An arginine on a loop, just ahead of two closely spaced cysteines, marks the binding site on this target, the thiol reductase thioredoxin of a Candidatus Bathyarchaeota archaeon. Nearby lie a proline and a tryptophan, several leucines and a second arginine. The binder is an antibody Fv.

Target: MSDVLTVVDFWHERCPWCLMLDPVINELAEEYAGKIKFVKLNVLQSLGNRKLALSYGIMGTPTLVFFCAGRIVGQAVGFMPKENLKKILNDMLQRHRDCIEKSTPLEI

Starting design: VH: QVQLQESGAGLVKPSETLSLTCGVAGGSIRGASWSWIRQPPGKGLEWIGEINFDGKTLYNPSLKSRVTISVDTSKSQFSLKLSSVTAADTAVYYCARMYSGFIRDLYLGYWGQGTLVTVSS VL: DIQMTQSPSILSASVGDRVTITCRASQSIGYVLAWYQQKPGKAPTLVIYDASTLQSGVPSRFSGTESGTEFTLTISSLQPDDFATYYCQQGSRLPDTFGQGTKLEIK

A model of the two together, with the target as the first chain:
Amino acid sequence: MSDVLTVVDFWHERCPWCLMLDPVINELAEEYAGKIKFVKLNVLQSLGNRKLALSYGIMGTPTLVFFCAGRIVGQAVGFMPKENLKKILNDMLQRHRDCIEKSTPLEI
Amino acid sequence: QVQLQESGAGLVKPSETLSLTCGVAGGSIRGASWSWIRQPPGKGLEWIGEINFDGKTLYNPSLKSRVTISVDTSKSQFSLKLSSVTAADTAVYYCARMYSGFIRDLYLGYWGQGTLVTVSS
Amino acid sequence: DIQMTQSPSILSASVGDRVTITCRASQSIGYVLAWYQQKPGKAPTLVIYDASTLQSGVPSRFSGTESGTEFTLTISSLQPDDFATYYCQQGSRLPDTFGQGTKLEIK
Repeated sequence: MSDVLTVVDFWHERCPWCLMLDPVINELAEEYAGKIKFVKLNVLQSLGNRKLALSYGIMGTPTLVFFCAGRIVGQAVGFMPKENLKKILNDMLQRHRDCIEKSTPLEI
Repeated sequence: QVQLQESGAGLVKPSETLSLTCGVAGGSIRGASWSWIRQPPGKGLEWIGEINFDGKTLYNPSLKSRVTISVDTSKSQFSLKLSSVTAADTAVYYCARMYSGFIRDLYLGYWGQGTLVTVSS
Repeated sequence: DIQMTQSPSILSASVGDRVTITCRASQSIGYVLAWYQQKPGKAPTLVIYDASTLQSGVPSRFSGTESGTEFTLTISSLQPDDFATYYCQQGSRLPDTFGQGTKLEIK
């Protein structure tokens, strides 16, 4: 089980807002290296990726979905500036910590 | 049904700007994505670019430095400007309403009749 | 840019024939492929999108398939109205690109 917060970026090459978000994501991936795992999923690349996006209810791009051990802890739809996304990442890190504590038995 | 009609000058001098307008009737210009395509006489189709429902544009990189696509919602029109034209820009120009696809409009569902623009001295 | 190569360039056929037109992408484009029909002096019209989905109002004799980077348009029993030029278009990667066209002529 990975205990690292995972962010999946649902995107495609014909999405202008996705293209504007890419440099923001790349900078934050560097800044949060070791704390957050960033994964990109191109929704037009295959029917498998389309099915995955549909299963998470993706209705538009870009959409960031945040996972704790395979469970969704949050979602962010649309483009946002770096400082706004940074606040979201920090909130999702807190939710991830809460998720891990809930999943891990307390020791006496 | 949606009806599209291209209009503009049919003759443009080299180095000047080609300017076309697409009038939209029988449907809303808001909430849709719009595209320009061209076809040199007797040749195949070339995608010029598109403007999506939120006003963002995507352009063919081969034309990007010379092309502007815009929407005027009050007139139910969208437009194409192509600067610094040469004889290679002679073509039939089509406007189109984009149609369906997963997550966004991806395809050219409804086309105008096309208008020939000749670039000549 | 993704090159879309159509074959054949010209297809001669008779009414009632089954015809197949092929389009090959130079790279993977997934399923984001459309077919357009264009008659002389007219604008193209959308026939198939998402590789195999018929546009509303298109006769069921038209069908599309996808296998890897190879896409086909099939007309099961050719009608007089079907003689036209056909183009494929990929919309997966920028810029959108079209095949060079296949002219379907009466034999």

Binder residues carry the prefix HC or LC, for heavy or light chain, and unprefixed residues belong to the target. Numbering is sequential along each chain and follows no antibody scheme. Nothing here is measured in a laboratory: every structure is a computed prediction, and every effect is judged from the modelled interface.

At the start, the loop arginine, R14, forms salt bridges with HC E50 and LC D96, while the second arginine, R50, pairs with LC D50. CDR-H2 lies against P16 and W17, and CDR-H3 covers a largely nonpolar surface that includes V43, L54 and M59. Each trial edits the parent, the best design up to that point.

## Trial 1: HC I103N

HC I103N puts an amide in place of a CDR-H3 isoleucine that rests on I58, M59, G60 and T61. The edit is predicted to weaken binding and is dropped. The variant cannot be placed reliably, so its contacts are unknown. Asparagine probably pays to shed its water without matching the nonpolar contact that isoleucine offers this loop.

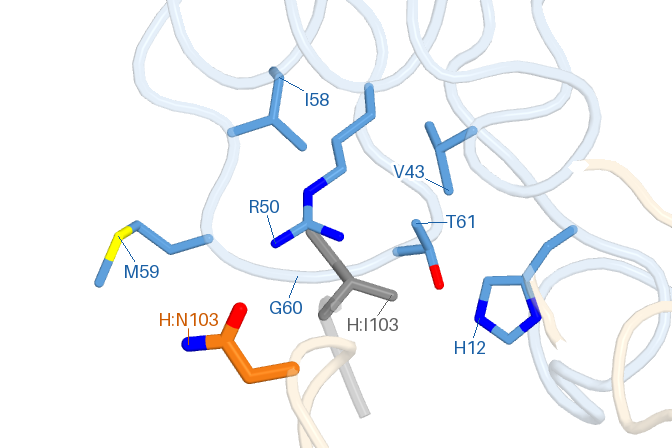
HC I103N laid onto the parent's pose near I58 to T61, with the old side chain gray, the new one orange and target residues blue. In every panel, a dashed line is a polar contact in that particular model; some don't hold up in repeat predictions, and the text doesn't count them.

## Trial 2: HC F102Q

HC F102Q replaces the neighbouring aromatic ring, which lies against V43, R50, A53 and L54. Against the target, the variant is predicted to perform worse than the parent, so phenylalanine stays. No dependable pose emerges. Three aliphatic residues and the stem of an arginine plausibly suit a broad hydrophobic ring better than a flexible amide.

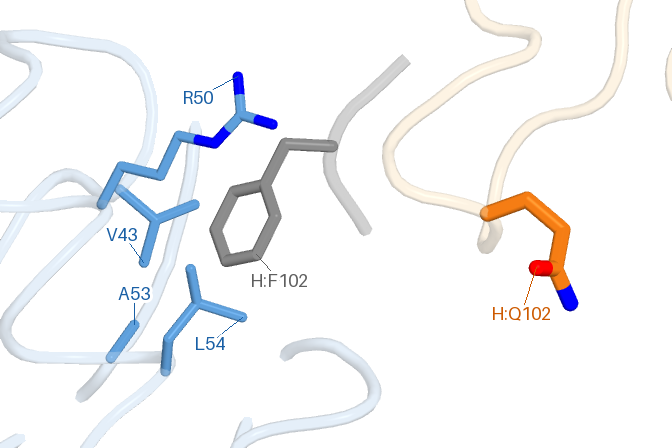
HC F102Q laid onto the parent's pose, with V43, R50, A53 and L54.

## Trial 3: HC L106D and LC D96Q

HC L106D puts a charge where leucine touches L44, and LC D96Q neutralizes a salt-bridge partner of R14. Together they render the binder less potent in the prediction, and neither is kept. The modelled arrangement is too uncertain to read. A carboxylate beside L44 is a plausible liability, but the two effects cannot be separated.

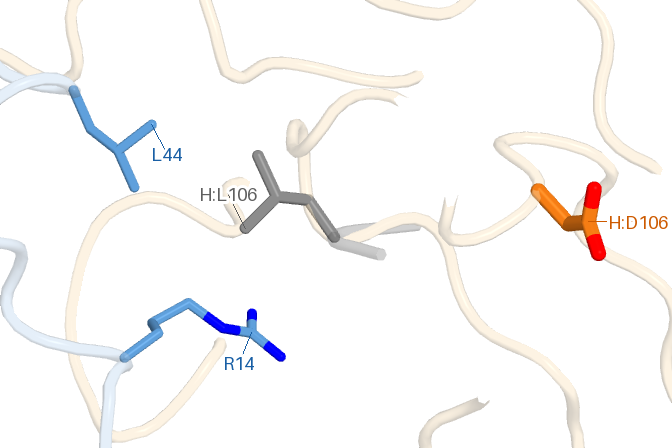
HC L106D laid onto the parent's pose, with R14 and L44.

## Trial 4: LC G30I

LC G30I adds a branched side chain in CDR-L1, where glycine only grazes L44 and Q45. The edit has essentially no effect on predicted binding, and the parent stands. The isoleucine meets L47 and R50, and its backbone hydrogen bonds to R50. The pose also shifts: HC N52 and HC F53 take up contacts on the P16 and W17 patch as HC K56 and HC L58 leave it. Gains and losses appear to cancel.

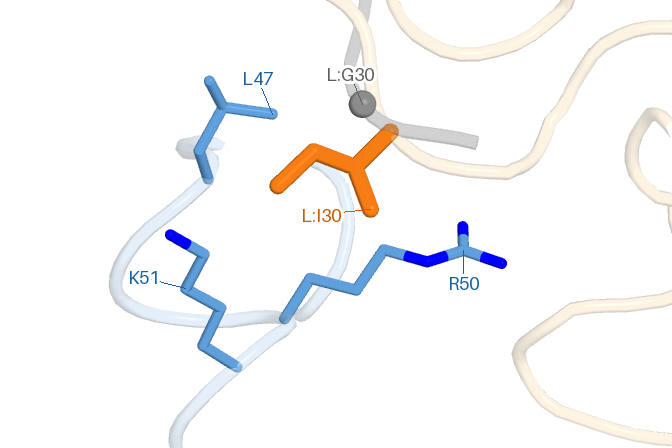
LC G30I with L47, R50 and K51, the parent laid onto the variant's pose.

## Trial 5: LC D96T

LC D96T exchanges the CDR-L3 aspartate that pairs with R14 for a small neutral residue. Against the target, this variant is predicted to perform far better than the parent, and it becomes the new parent.

The threonine makes no steady target contact. LC Y31 gains a backbone-to-backbone hydrogen bond with L44, while HC K56 leaves P16 and W17, and HC L58 leaves R14. These contacts do not readily explain so large a gain. Possibly, with HC E50 already serving R14, a second carboxylate costs more to desolvate than its salt bridge returns.

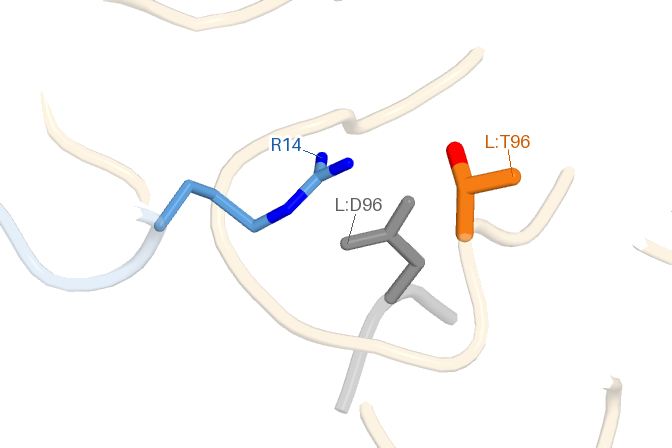
LC D96T beside R14.

## Trial 6: LC Y31L

LC Y31L removes a CDR-L1 tyrosine that lies across L44, S46, L47 and R50 and hydrogen bonds to the backbones of V43 and L44. The edit is predicted to render the binder far less potent at binding the target, and it is discarded. The variant has no trustworthy pose. Leucine lacks both the flat ring and the hydroxyl, so it probably cannot cover this surface and also reach V43.

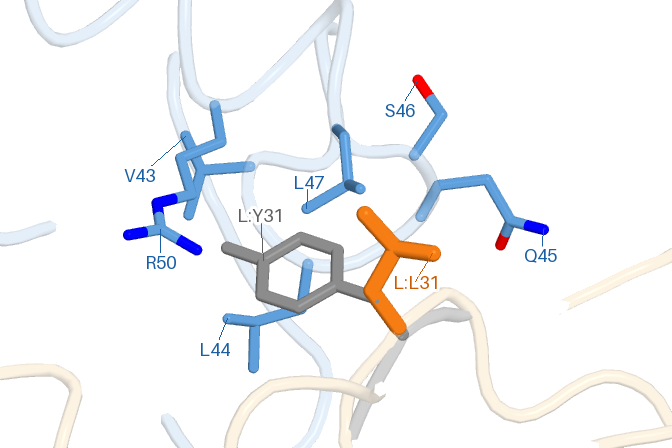
LC Y31L laid onto the parent's pose, with V43, L44, S46, L47 and R50.

## Trial 7: HC I103L

HC I103L moves a branch in the side chain that now contacts H12, M59, G60 and T61. Predicted binding is about unchanged, and isoleucine is retained. The leucine turns to V43 and R50, while HC F102 leaves V43, R50 and A53 for I58, M59 and G60. The neighbours roughly trade places, which suggests that both patches want hydrophobic cover but allow some latitude in what supplies it.

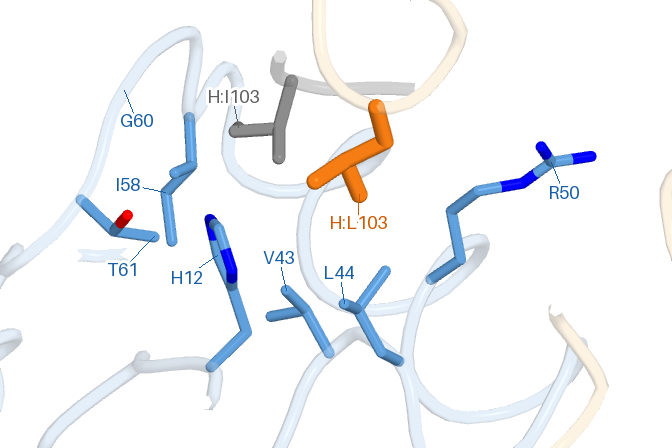
HC I103L among H12, V43, R50, I58, G60 and T61.

## Trial 8: LC L94S

LC L94S shortens a CDR-L3 leucine that leans on R14. The variant is predicted to perform far worse against the target than the parent, which stays in place. Serine scarcely reaches R14, and HC L106 loses its packing against that residue too. The leucine may help shape a nonpolar wall around the arginine, whose aliphatic stem can use such a partner despite the charge at its tip.

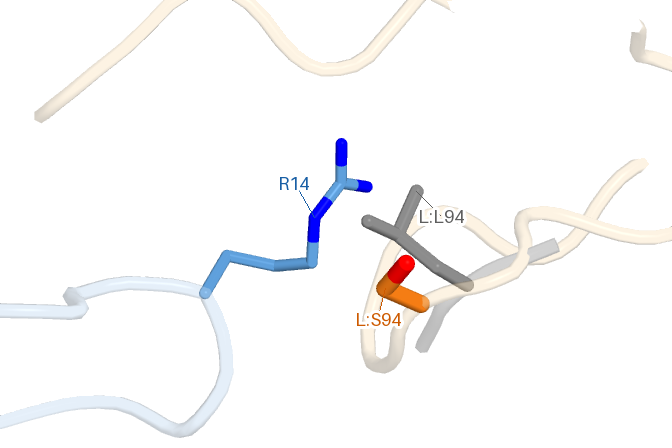
LC L94S beside R14.

## Trial 9: LC D50N

LC D50N converts the CDR-L2 carboxylate paired with R50 into an amide of similar size. This renders the binder far less potent in the prediction, so aspartate remains. No reliable pose is available, but with shape nearly conserved, the lost charge is the likely cause. Unlike R14 in trial 5, R50 has no second acidic partner on the binder.

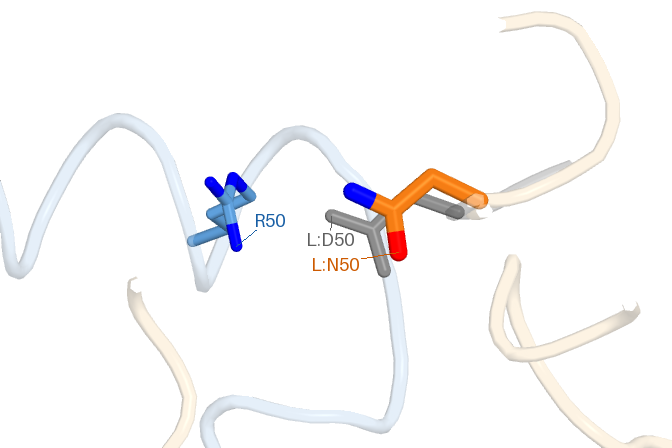
LC D50N beside R50.

## Trial 10: LC G91R

LC G91R places a long cation at a CDR-L3 glycine whose backbone hydrogen bonds to R14. The edit greatly weakens predicted binding and is dropped. The complex cannot be modelled with confidence. Crowding, repulsion from R14 and strain in a backbone suited to glycine could each contribute.

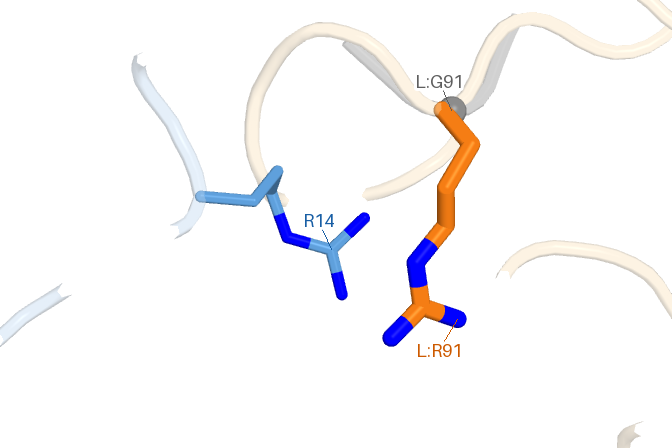
LC G91R laid onto the parent's pose beside R14.

## Trial 11: LC S52P

LC S52P alters a CDR-L2 serine that just brushes L47. Against the target, the variant is predicted to perform better than the parent, and the edit is carried forward with LC D96T. Proline settles against L47, with no other change in contacts. Its nonpolar ring probably suits the leucine better than a hydroxyl does, and it may also steady the loop.

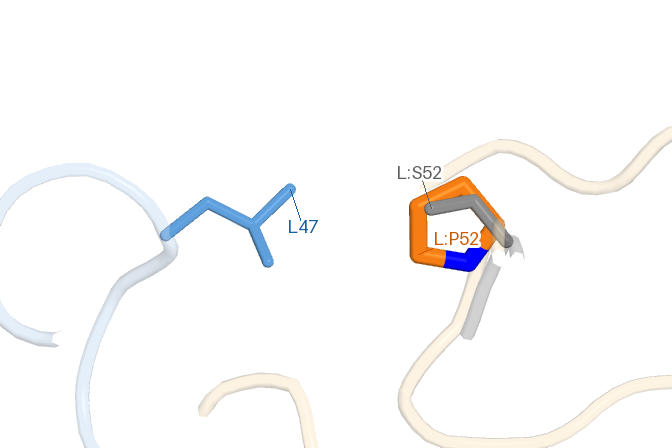
LC S52P beside L47.

## Trial 12: LC L94I

LC L94I swaps the leucine against R14 for its isomer. The edit is predicted to render the binder less potent, and leucine is kept. Isoleucine still touches R14, and HC K56, HC I103 and HC L106 gain contacts. However, LC Y31 loses its backbone bond with L44, and LC P52 parts from L47. Branching nearer the backbone may change how the light chain sits, so hydrophobicity alone seems insufficient here.

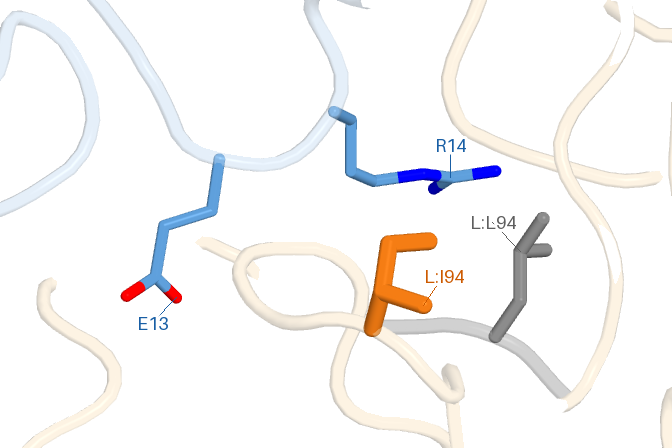
LC L94I with E13 and R14.

## Trial 13: HC K56L and LC S92G

HC K56L replaces a CDR-H2 lysine that now has no steady target contact, and LC S92G trims a CDR-L3 serine that skims E13 and R14. The pair improves predicted binding, and both edits enter the parent.

HC L56 lies on P16 and W17, while LC G92 only grazes E13 and L44. HC L58 gains contact with R14 and P16, and HC I103 with I58. In exchange, LC Y31 loses its backbone bond with L44, LC P52 its packing on L47, and LC L94 its packing on R14. Leucine against two rings is an attractive explanation, but glycine may also relax its loop, and neither edit can be credited alone.

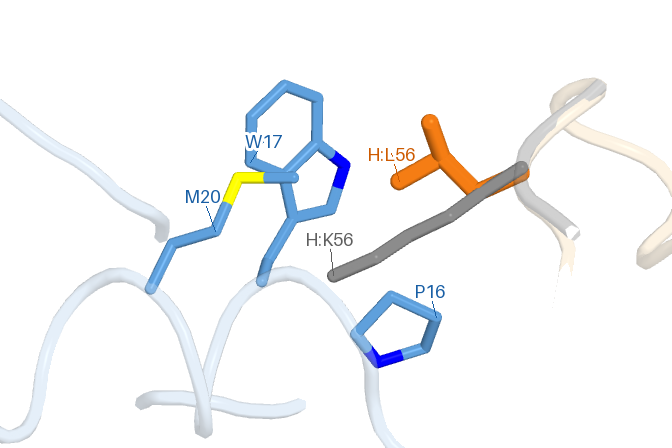
HC K56L with P16, W17 and M20, the earlier binder laid onto the variant's pose.

## Trial 14: HC L56I

HC L56I changes the branching of the leucine on P16 and W17. The variant is predicted to perform far worse than the parent and is set aside. Isoleucine hardly reaches either ring, and HC R104 loses its packing on R14, although LC L94 regains its own. Leucine forks farther from the backbone, which probably puts its methyl groups where this patch can use them.

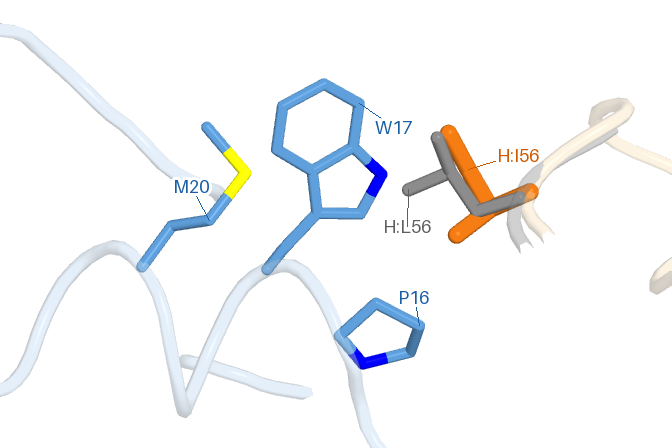
HC L56I with P16, W17 and M20.

## Trial 15: HC I103G and HC L106Y

HC I103G deletes the side chain covering H12 and I58 to T61, while HC L106Y enlarges one that touches R14 and L44. The edits are predicted to render the binder less potent, and neither is kept.

The glycine holds no steady contact. The tyrosine preserves leucine's contacts, including a backbone hydrogen bond to R14, and adds packing and a hydrogen bond with H12. HC D54 gains contact with W17, but HC R104 loses H12 and its bond to the R14 backbone, while also escaping that residue's like charge. Either the uncovered loop or the displacement of HC R104 could account for the decline.

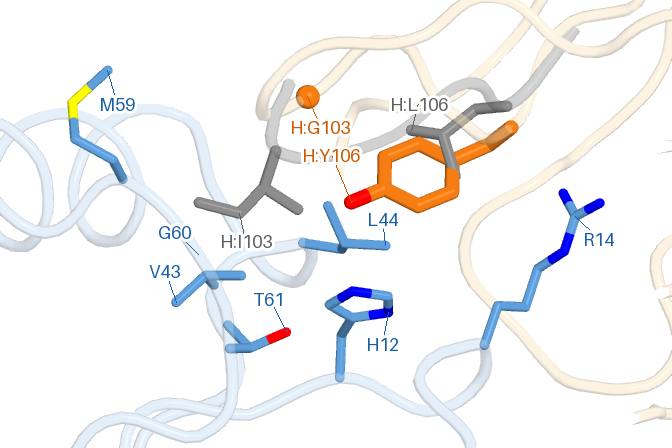
HC I103G and HC L106Y with H12, R14, L44 and M59 to T61.

## Trial 16: HC D54R and LC Y31F

HC D54R reverses a charge at the fringe of W17, and LC Y31F takes the hydroxyl from the tyrosine that hydrogen bonds to the V43 backbone. The pair weakens predicted binding, and the parent stands. The arginine finds no steady partner. Phenylalanine still covers L44, S46, L47 and R50, but the bond to V43 is gone, and HC I103 slips off I58. The missing hydrogen bond is a reasonable suspect, though the charge reversal may share the blame.

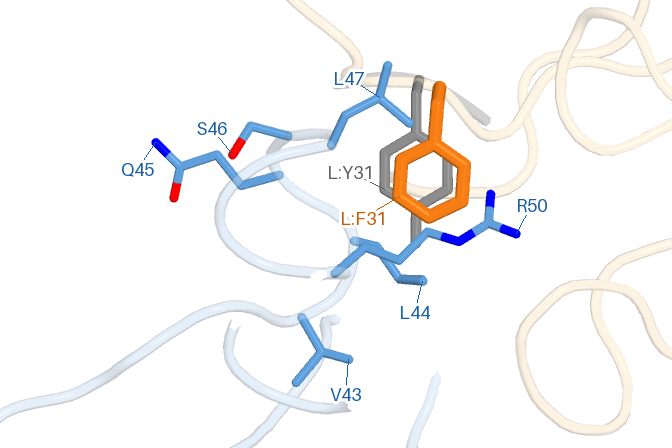
LC Y31F with V43, L44, S46, L47 and R50.

## Trial 17: LC G92F

LC G92F sets a large ring where glycine lightly touches E13 and L44. Against the target, the variant is predicted to perform worse than the parent, so glycine stays. The ring meets E13, L44 and Q45, LC Y31 recovers its backbone bond with L44, and LC L94 returns to R14. Across the interface, HC L56 loses W17, and HC L58 loses R14 and P16. Added bulk under the light chain may lever CDR-H2 away.

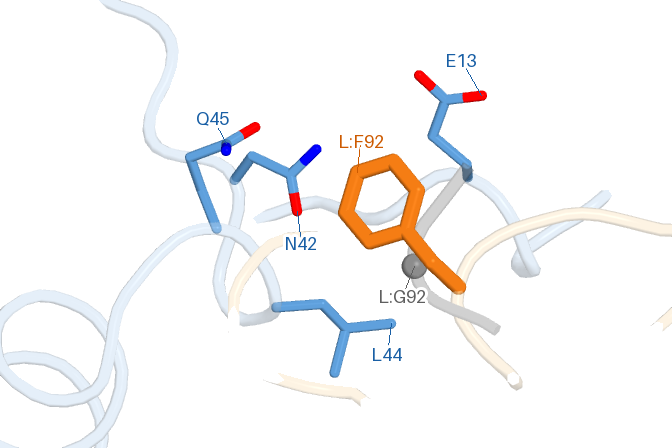
LC G92F with E13, N42, L44 and Q45.

## What the target wants

The best design overall is that of trial 13, carrying HC K56L, LC S52P, LC S92G and LC D96T. It is predicted to bind far better than the starting design, and its interface is modelled with moderate confidence.

Final design: VH: QVQLQESGAGLVKPSETLSLTCGVAGGSIRGASWSWIRQPPGKGLEWIGEINFDGLTLYNPSLKSRVTISVDTSKSQFSLKLSSVTAADTAVYYCARMYSGFIRDLYLGYWGQGTLVTVSS VL: DIQMTQSPSILSASVGDRVTITCRASQSIGYVLAWYQQKPGKAPTLVIYDAPTLQSGVPSRFSGTESGTEFTLTISSLQPDDFATYYCQQGGRLPTTFGQGTKLEIK

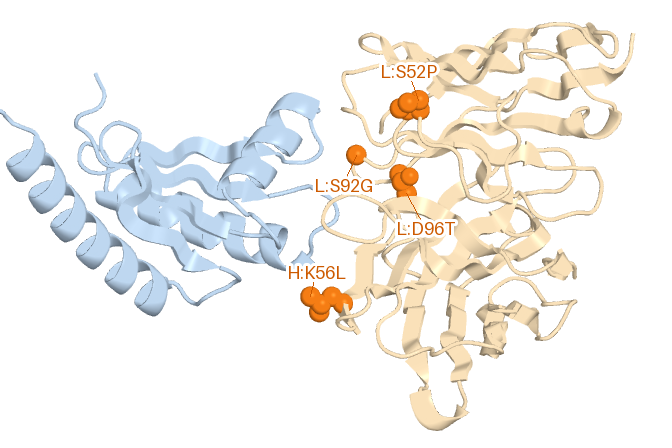
The whole final complex, with the target pale blue, the binder pale orange and the side chains that differ from the start as orange spheres.

The predictions favor hydrophobic cover on three patches: HC F102 on V43, A53 and L54, isoleucine at HC 103 on I58 to T61, and leucine at HC 56 on P16 and W17. Leucine serves about as well at HC 103, with the contacts rearranged. Tyrosine is preferred at LC 31, where it spans L44 to R50 and bonds to the V43 backbone, and proline is preferred to serine at LC 52.

Each target arginine has a single acidic partner in the favored design, LC D50 for R50 and HC E50 for R14, while LC R93 pairs with E13. HC L58, HC R104 and HC L106 flank R14. Around them, the predictions favor threonine over aspartate at LC 96, leucine at LC 94, and glycine at LC 91 and LC 92.

They disfavor polar residues at HC 102 and HC 103, loss of the charge at LC 50, and bulk at LC 91 or LC 92. They also count against isoleucine at HC 56 and LC 94, where the shape of a hydrophobic side chain appears to matter even when its size is unchanged.